# A nanobody against an Anaerococcus DUF3343 protein

The target, a DUF3343 domain-containing protein from Anaerococcus: MDYIIYTFDSSNIAYLALDLIEKNSVRARLVPLLAEIDAGCGLCLRFEEKDREKVENIIEKSSLLYKERYRLIYKDRKPEVLNYDLS

The starting binder, a 123-residue nanobody: QVQLQESGGGLVQAGGSLRLSCTASGRTIDIYLMGWFRQAPGKEREFVATVNVKGTVPDYADSVKGRFTISRDNAKNTVYLQMNSLKPEDTAVYYCAAYALNKDNSGEPSLYWGQGTQVTVSS

Folding the sequences together gives this model.
């Protein structure tokens, strides 16, 4: 299962992002900061990679400010964080 | 559209205090998440603080936690940053920010910036 992670400068911005994404019919969660990610706050937005382009459009349309983006994959039940643009 | 204007910057000695204000015009801030960012010469703009629409949930960068307090007065259309125990590394241009979601695709941005106010902390 492959995921996308967006990081934010504050939890207030992360909650705003979750609300926006869910109102646009994308299932997402706020998850704790992973050890491999240098995020501005302790919460990140996670959603499935199949929704990558839909979320990109939502973010662009709203001009929501995020800090960084990553891909998250699981190999043998262990998380591995990859650069967003590795494809 | 909302326009943001910061004030209250200046020169202060280390250990001192300043209170920044950001007054909005064009729209009321009661629908915006409000925040403060800063940029020192040669560095990227960095997060300082945010406060939710109701003014009840502040969040701070680790470097300012315990020293800075964000607050808002929606009746005065103003957000504040109280800066105590200032250090030379707090020297920067401080920017006010307002976040809103544009749901009707009107072309309005979801993020507005002020012009900035200089804060200089001397040792």
């Amino acid at each position: 299962m492959d995921y996308i992670i967006y990081t934010f400068d504050s939890s207030n911005i992360a909650y705003l992002a979750l609300d926006l994404i869910e109102k646009n019919s994308v299932r997402a969660r706020l998850v704790p900061l992973l050890a491999e990610i240098d995020a501005g706050c302790g919460l990140c937005l996670r959603f499935e990679e199949k929704d990558r382009e839909k979320v990109e459009n939502i973010i662009e349309k709203s001009s929501l400010l995020y800090k960084e983006r990553y891909r998250l994959i699981y190999k043998d039940r262990k998380p591995e964080v990859l650069n967003y643009d590795l494809s | 559209q909302v326009q943001l204007q910061e004030s209250g910057g200046g020169l202060v000695q280390a250990g001192g205090s300043l209170r920044l204000s950001c007054t909005a015009s064009g729209r009321t801030i009661d629908i915006y998440l409000m925040g403060w960012f800063r940029q020192a010469p040669g560095k990227e703009r960095e997060f300082v603080a945010t406060v939710n629409v109701k003014g009840t949930v502040p969040d701070y960068a680790d470097s300012v936690k315990g020293r800075f307090t964000i607050s808002r007065d929606n009746a005065k259309n103003t957000v504040y940053l109280q800066m105590n125990s200032l250090k030379p590394e707090d020297t920067a241009v401080y920017y006010c920010a307002a976040y809103a979601l544009n749901k009707d695709n009107s072309g309005e941005p979801s993020l507005y910036w002020g012009q900035g106010t200089q804060v200089t902390v001397s040792s």

The site comprised a target helix bearing Ser11, Asn12, Ile13, Leu16 and Leu20, the preceding loop residues Asp9 and Ser10, and a second loop from Ser62 to Leu65. At the polar end, the binder's CDR2 residues Thr50, Val57 and Asp59 hydrogen-bonded within the target's Ser10 to Asn12 stretch, and framework Phe47 rested on the target's Asp9 and Ser10. CDR1 touched the helix through Leu33, while CDR3 covered its hydrophobic face and the second loop.

All structures and binding changes described here were computed, not measured in the laboratory. Each mutant was built from and compared with the best design so far, called the reference. Numbering is sequential along each chain rather than by an antibody convention, and mutations are always in the binder.

## 1. Val57Tyr + Pro109Leu

Val57 in CDR2 made a backbone hydrogen bond to the target's Asn12, while Pro109 in CDR3 had no consistent contact. The predicted effect of the pair was an improvement in binding, and this mutant became the reference.

Tyr57 kept the backbone bond, and Leu109 settled against the target's Leu16, Leu20, Ser62 and Leu64. Binder Gly107 gained a backbone bond to target Asn24, and binder Phe37 and Leu111 reached target Leu65 and Ser63 respectively, although binder Ser110 lost its hold on Ser62. Burying a leucine among three others was a plausible source of the gain, but the two mutations were not separated.

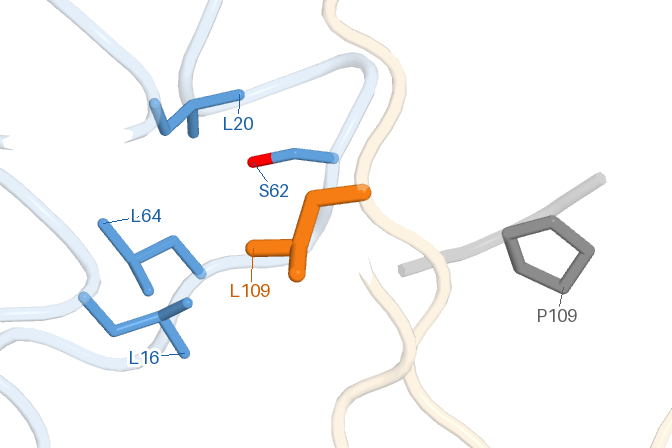
Pro109Leu beside target Leu16, Leu20, Ser62 and Leu64, with the earlier binder laid onto the new pose, the old side chain gray, the new one orange and target residues blue. The close-ups each come from a single predicted structure, whose polar contacts are dashed; the description keeps to bonds found in a majority of the models.

## 2. Leu33Tyr + Tyr57Leu

Leu33 lay against the target's Asn12 and Ile13, and Tyr57 bonded to Asn12 through its backbone. Introducing these mutations greatly decreased predicted affinity, and both were discarded.

Leu57 preserved the backbone bond. Tyr33 kept Asn12 but exchanged Ile13 for Leu16, which binder Leu109 no longer touched. The larger ring may have disturbed packing along the helix, though the change at 57 could also have contributed.

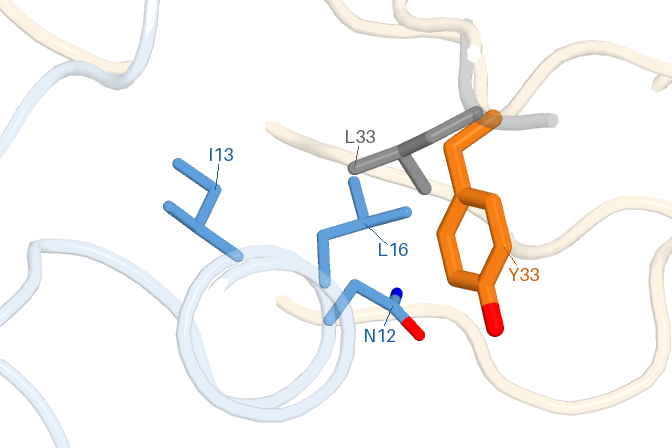
Leu33Tyr with target Asn12, Ile13 and Leu16.

## 3. Leu109Ser

Leu109 contacted the target's Leu16, Leu20, Ser62 and Leu64. The predicted effect of serine here was weaker binding, so leucine stayed.

Ser109 only grazed Ser62. Binder Leu33 picked up target Leu16, but binder Gly107 lost its bond to target Asn24. This single mutation suggested that the leucine side chain mattered, since a short, polar serine could not cover the same hydrophobic patch.

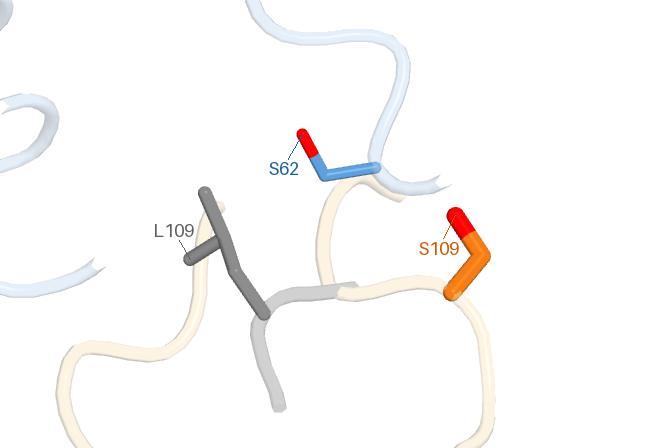
Leu109Ser near target Ser62, with the earlier binder laid onto the new pose.

## 4. Tyr99Leu

Tyr99 in CDR3 rested on the target's Ile13, Leu16 and Leu64. Predicted affinity for the leucine mutant fell sharply, and the reference was retained.

The mutant could not be placed reliably on the target, leaving no new contacts to interpret. Hydrophobicity alone appeared insufficient, perhaps because leucine lacks the reach and broad face of a six-membered aromatic ring.

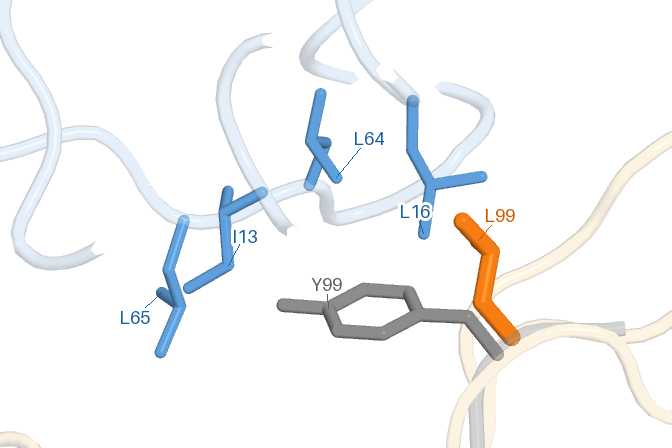
Tyr99Leu with target Ile13, Leu16, Leu64 and Leu65.

## 5. Thr50Glu

Thr50 hydrogen-bonded to the target's Ser10 and Asn12 and touched Ile13. Against the reference, the glutamate mutant was predicted to bind far worse, and it was dropped.

No dependable binding geometry emerged. Threonine offers a hydroxyl and a methyl group close to the backbone, suiting a snug site of mixed polarity. Glutamate was probably too long, and its charged side chain cannot donate a hydrogen bond.

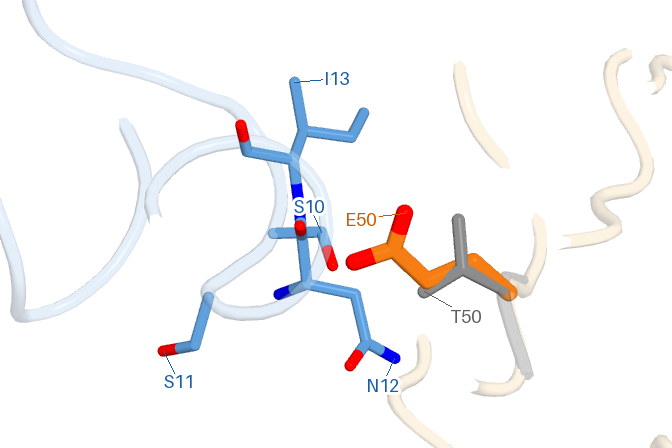
Thr50Glu laid onto the reference pose, with target Ser10, Ser11, Asn12 and Ile13.

## 6. Tyr99Ile

This mutation again replaced the ring lying on the target's Ile13, Leu16 and Leu64. Its computed effect on binding was a large reduction, so Tyr99 remained.

The position of the binder was again uncertain. Isoleucine branches nearer the backbone than leucine does, and the similar outcomes suggested that neither aliphatic shape could substitute for the ring.

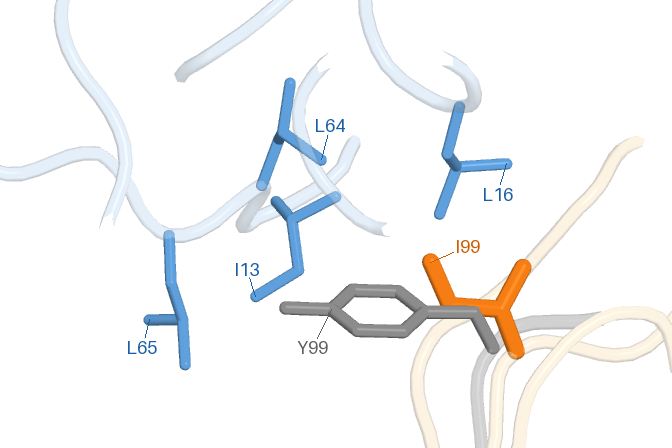
Tyr99Ile laid onto the reference pose, with target Ile13, Leu16, Leu64 and Leu65.

## 7. Tyr32Phe + Leu111Tyr

Tyr32 in CDR1 had no lasting contact with the target, whereas Leu111 in CDR3 touched its Ser63 and Leu65. Introducing the pair markedly lowered predicted affinity, and neither mutation was kept.

No trustworthy complex was obtained. Tyrosine at 111 may have crowded the target loop, or the hydroxyl at 32 may have supported the binder's own structure. The double mutant could not distinguish these possibilities.

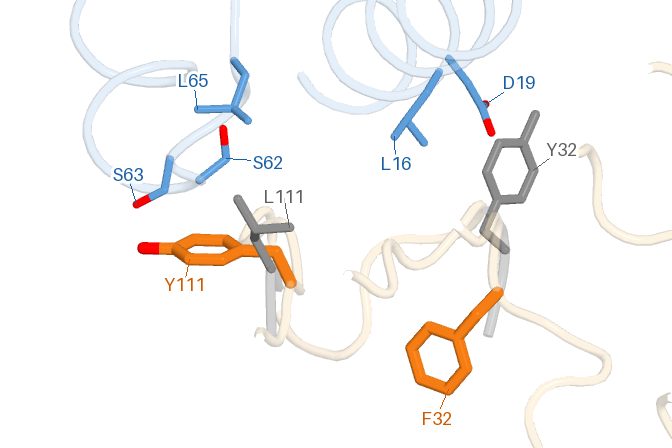
Leu111Tyr and Tyr32Phe laid onto the reference pose, with target Leu16, Asp19, Ser62, Ser63 and Leu65.

## 8. Leu33Trp

Leu33 fitted against the target's Asn12 and Ile13. With tryptophan in its place, binding was expected to become much weaker, and the reference stood.

The mutant had no well-defined placement. Taken with the earlier tyrosine mutant, this suggested that the space beside the helix accommodated leucine more readily than a large, rigid ring.

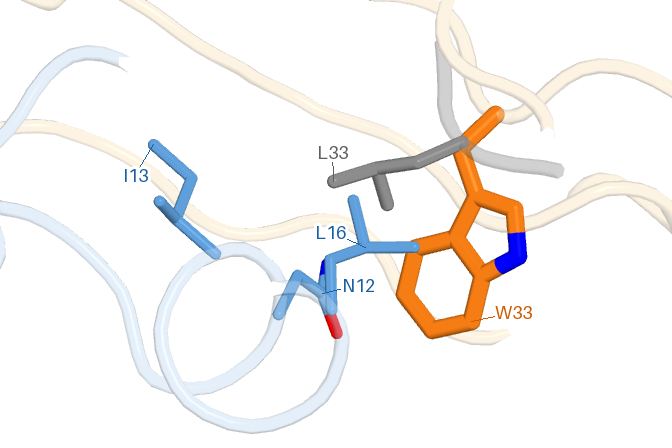
Leu33Trp with target Asn12, Ile13 and Leu16.

## 9. Tyr99Gly + Leu101Phe

Tyr99 covered the target's Ile13, Leu16 and Leu64, while Leu101 lay farther along the helix against Asp19 and Lys23. Predicted affinity dropped steeply, and the pair was set aside.

The modelled complex was too uncertain to yield contacts. Glycine removed the side chain at 99 and probably loosened the loop, which could have been enough to explain the loss. Little could therefore be concluded about Phe101.

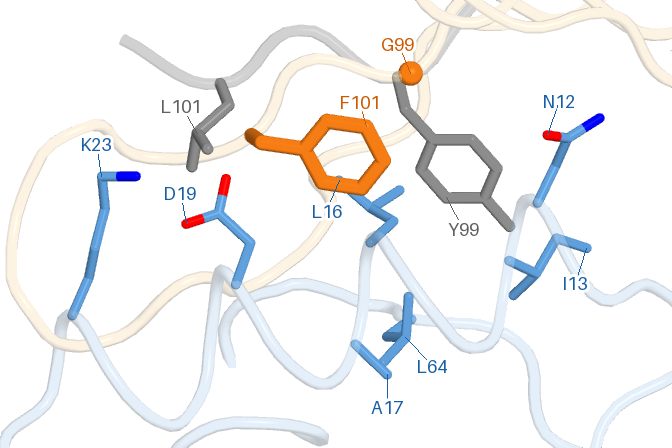
Leu101Phe and Tyr99Gly laid onto the reference pose, with target Asn12, Ile13, Leu16, Ala17, Asp19, Lys23 and Leu64.

## 10. Asn52Tyr

Asn52 in CDR2 only brushed the target's Asn12. Compared with the reference, the tyrosine mutant was predicted to bind less well, so asparagine was kept.

Tyr52 made no more than the same glancing contact. Elsewhere, binder Thr50, Gly107 and Leu109 lost their contacts with target Ile13, Asn24 and Ser62 respectively. The added bulk may have shifted the binder without supplying useful packing of its own.

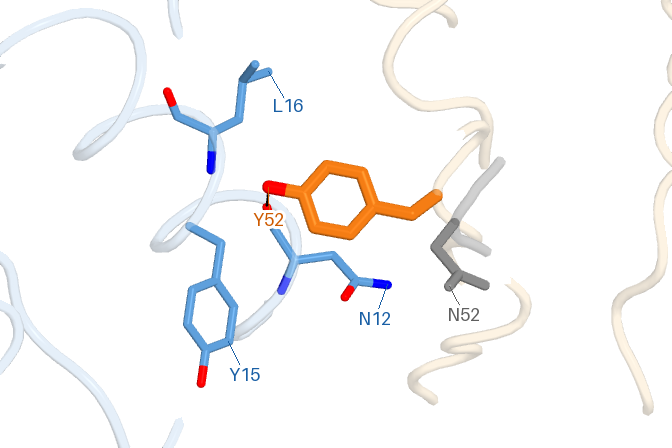
Asn52Tyr with target Asn12, Tyr15 and Leu16.

## 11. Leu33Tyr + Val51Ile

Leu33 contacted the target's Asn12 and Ile13, and Val51 in CDR2 scarcely reached Asn12. The predicted effect of the pair was a reduction in binding, leaving the reference unchanged.

Tyr33 once more traded Ile13 for Leu16, Ile51 remained marginal, and binder Leu111 lost target Leu65. Every aromatic replacement at 33 had now accompanied a decline, although tyrosine was never tested alone.

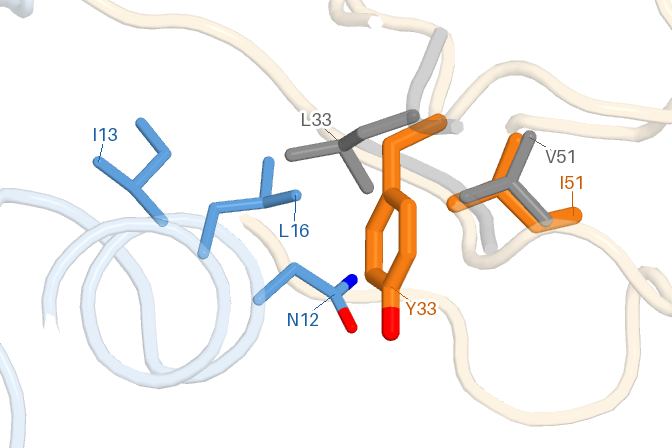
Leu33Tyr and Val51Ile with target Asn12, Ile13 and Leu16.

## 12. Val51Ser + Tyr99His

Val51 lay at the fringe of the target's Asn12, and Tyr99 sat on its Ile13, Leu16 and Leu64. Introducing both mutations severely decreased predicted affinity, and they were not carried forward.

No convincing arrangement of the two proteins was found. Histidine's smaller, more polar ring may have matched the hydrophobic surface poorly, while serine at 51 may have weakened the binder's internal packing.

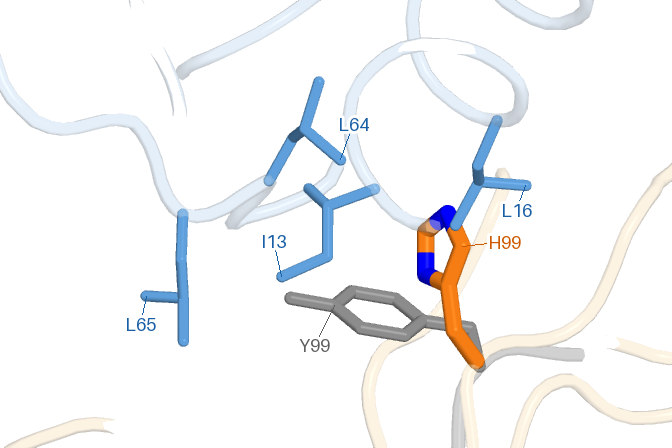
Tyr99His laid onto the reference pose, with target Ile13, Leu16, Leu64 and Leu65.

## 13. Tyr32Gly + Tyr99Phe

Tyr32 made no persistent target contact, while Tyr99 engaged the target's Ile13, Leu16 and Leu64. The expected effect of this combination was far weaker binding, and the reference was retained.

The binder could not be positioned with confidence, so contacts offered no explanation. Phenylalanine preserved the ring at 99, whereas glycine removed an entire side chain at 32 and might have destabilized CDR1. Neither mutation could be blamed individually.

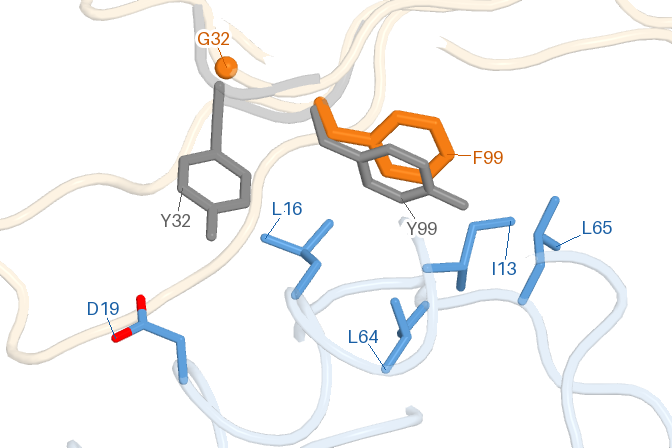
Tyr99Phe and Tyr32Gly with target Ile13, Leu16, Asp19, Leu64 and Leu65.

## 14. Gly107Thr

Gly107 in CDR3 formed a backbone hydrogen bond with the target's Asn24. Predicted affinity for the threonine mutant went up, and it became the new reference.

Thr107 kept that bond and also packed against Asn24. Binder Ser106 gained target Lys23 and binder Leu33 gained target Leu16, while binder Leu111 lost target Leu65. A small polar side chain probably suited this end of the helix, and replacing glycine may also have steadied the loop.

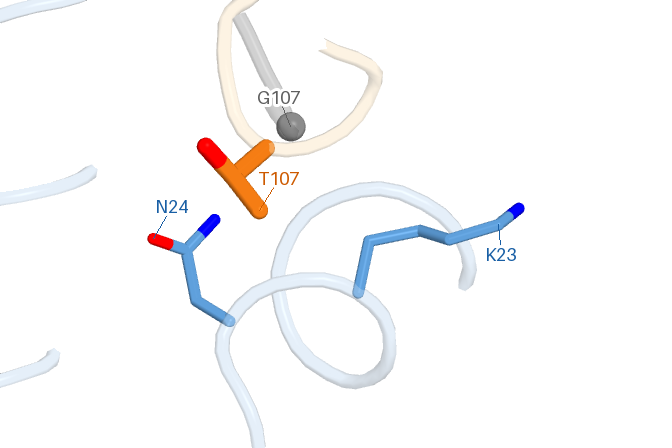
Gly107Thr with target Lys23 and Asn24.

## 15. Glu108Ile + Leu111Asp

Glu108 in CDR3 just skimmed the target's Leu20, and Leu111 rested on its Ser63. Against the new reference, the pair was predicted to be far worse and was discarded.

The binder adopted a different pose. Ile108 lay on the target's Tyr15 and Asp19, while Asp111 formed a salt bridge with target Lys23 but also approached the like charge of Asp19. Replacing leucine with a carboxylate may have disfavored the original arrangement, though its effect was not isolated. The new salt bridge did not signal a better interface.

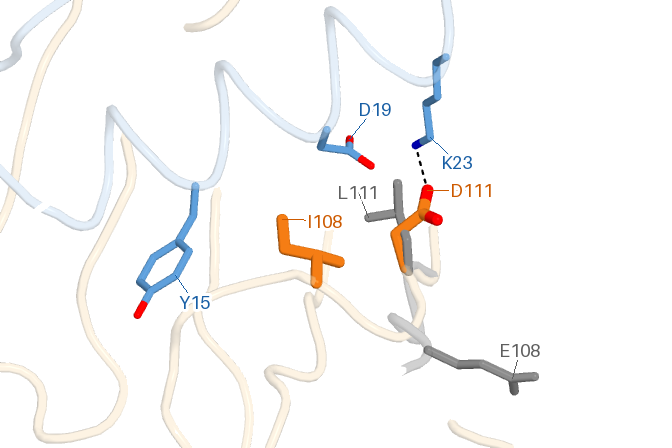
Glu108Ile and Leu111Asp near target Tyr15, Asp19 and Lys23, with the earlier binder laid onto the new pose.

## 16. Tyr99Phe + Glu108Ile

In the current reference, Tyr99 contacted the target's Leu16 and Leu64, and Glu108 lightly touched Leu20. The computed effect of the pair was an improvement in binding, and this mutant became the reference.

Phe99 lay against the target's Leu16 and Leu65, while Ile108 only brushed Leu20, Lys61 and Ser62. Binder Leu109 gained a backbone bond to target Ser62 and binder Leu111 regained Leu65, although binder Leu33 lost Leu16. Shedding a hydroxyl and a charge may have eased packing near the target's leucines, but the credit could not be divided. Each mutation had appeared in a much poorer mutant, which now cast suspicion on their earlier partners, Tyr32Gly and Leu111Asp.

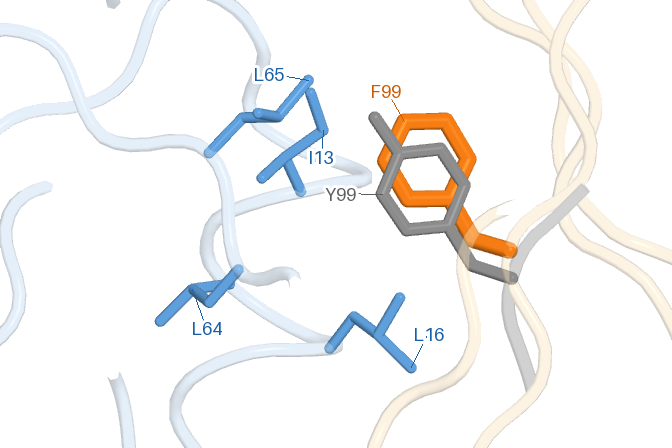
Tyr99Phe with target Ile13, Leu16, Leu64 and Leu65.

## 17. Thr107Ala + Leu109Tyr

Thr107 touched the target's Lys23 and bonded to Asn24 through both backbone and side chain. Leu109 contacted the target's Leu16, Ser62 and Leu64, with a backbone bond to Ser62. Introducing the pair greatly decreased predicted affinity, and the reference was kept.

Ala107 retained only the backbone bond to Asn24. Tyr109 touched Leu16, Leu20 and Ser62 but lost Leu64 and the bond to Ser62. The missing threonine hydroxyl and a poorly fitting ring were both plausible causes.

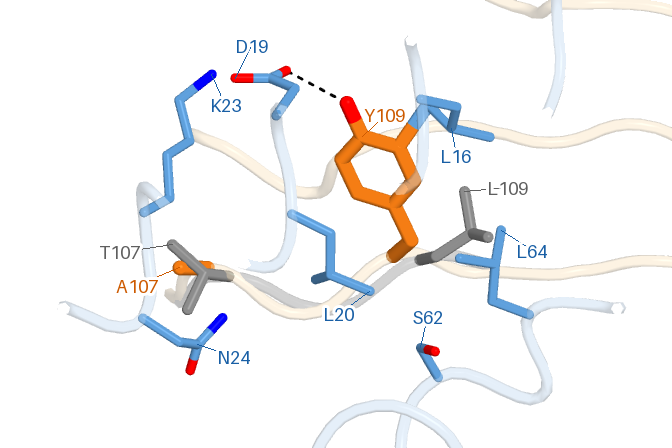
Leu109Tyr and Thr107Ala with target Leu16, Asp19, Leu20, Lys23, Asn24, Ser62 and Leu64.

## The resulting design and what the target favors

The best design was mutant 16: QVQLQESGGGLVQAGGSLRLSCTASGRTIDIYLMGWFRQAPGKEREFVATVNVKGTYPDYADSVKGRFTISRDNAKNTVYLQMNSLKPEDTAVYYCAAFALNKDNSTILSLYWGQGTQVTVSS

It carried Val57Tyr + Tyr99Phe + Gly107Thr + Glu108Ile + Pro109Leu. It was predicted to bind far better than the starting nanobody, although its modelled interface was only moderately certain.

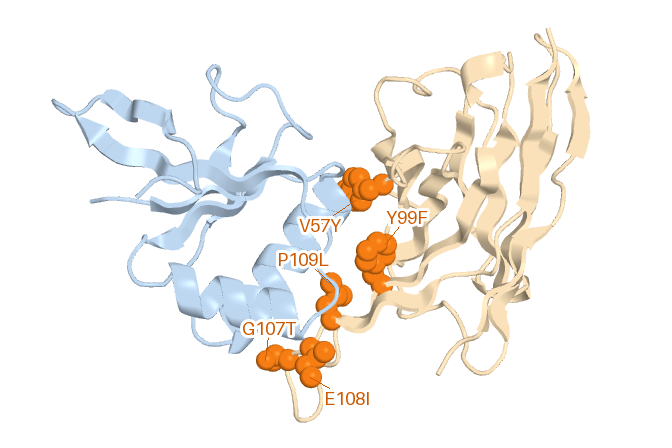
The final complex, with the target pale blue, the binder pale orange and side chains that differ from the start shown as orange spheres.

The predictions favored well-fitted hydrophobic side chains over the target's Leu16, Leu20, Leu64 and Leu65. At binder position 99 this meant a six-membered aromatic ring, phenylalanine or tyrosine, and at 109 it meant leucine. Binder Leu101 covered the helix, Leu33 fitted beside target Asn12 and Ile13, and Leu111 joined framework Phe37 and Trp113 around target Leu65.

Polar contacts flanked this core. Binder Thr50, Asp59 and the backbone of residue 57 engaged the target's Ser10 to Asn12 stretch, while binder Thr107 met target Lys23 and Asn24. Where the side chain was varied, at 50 and 107, compact threonine was preferred. The separate contributions of Tyr57 and Ile108 remained unresolved.

The predictions argued against large rings at binder positions 33 and 52, aliphatic replacements at 99, glutamate at 50 and serine at 109. Evidence from paired mutations also suggested avoiding glycine or histidine at 99, tyrosine at 109, aspartate or tyrosine at 111, and the loss of Tyr32.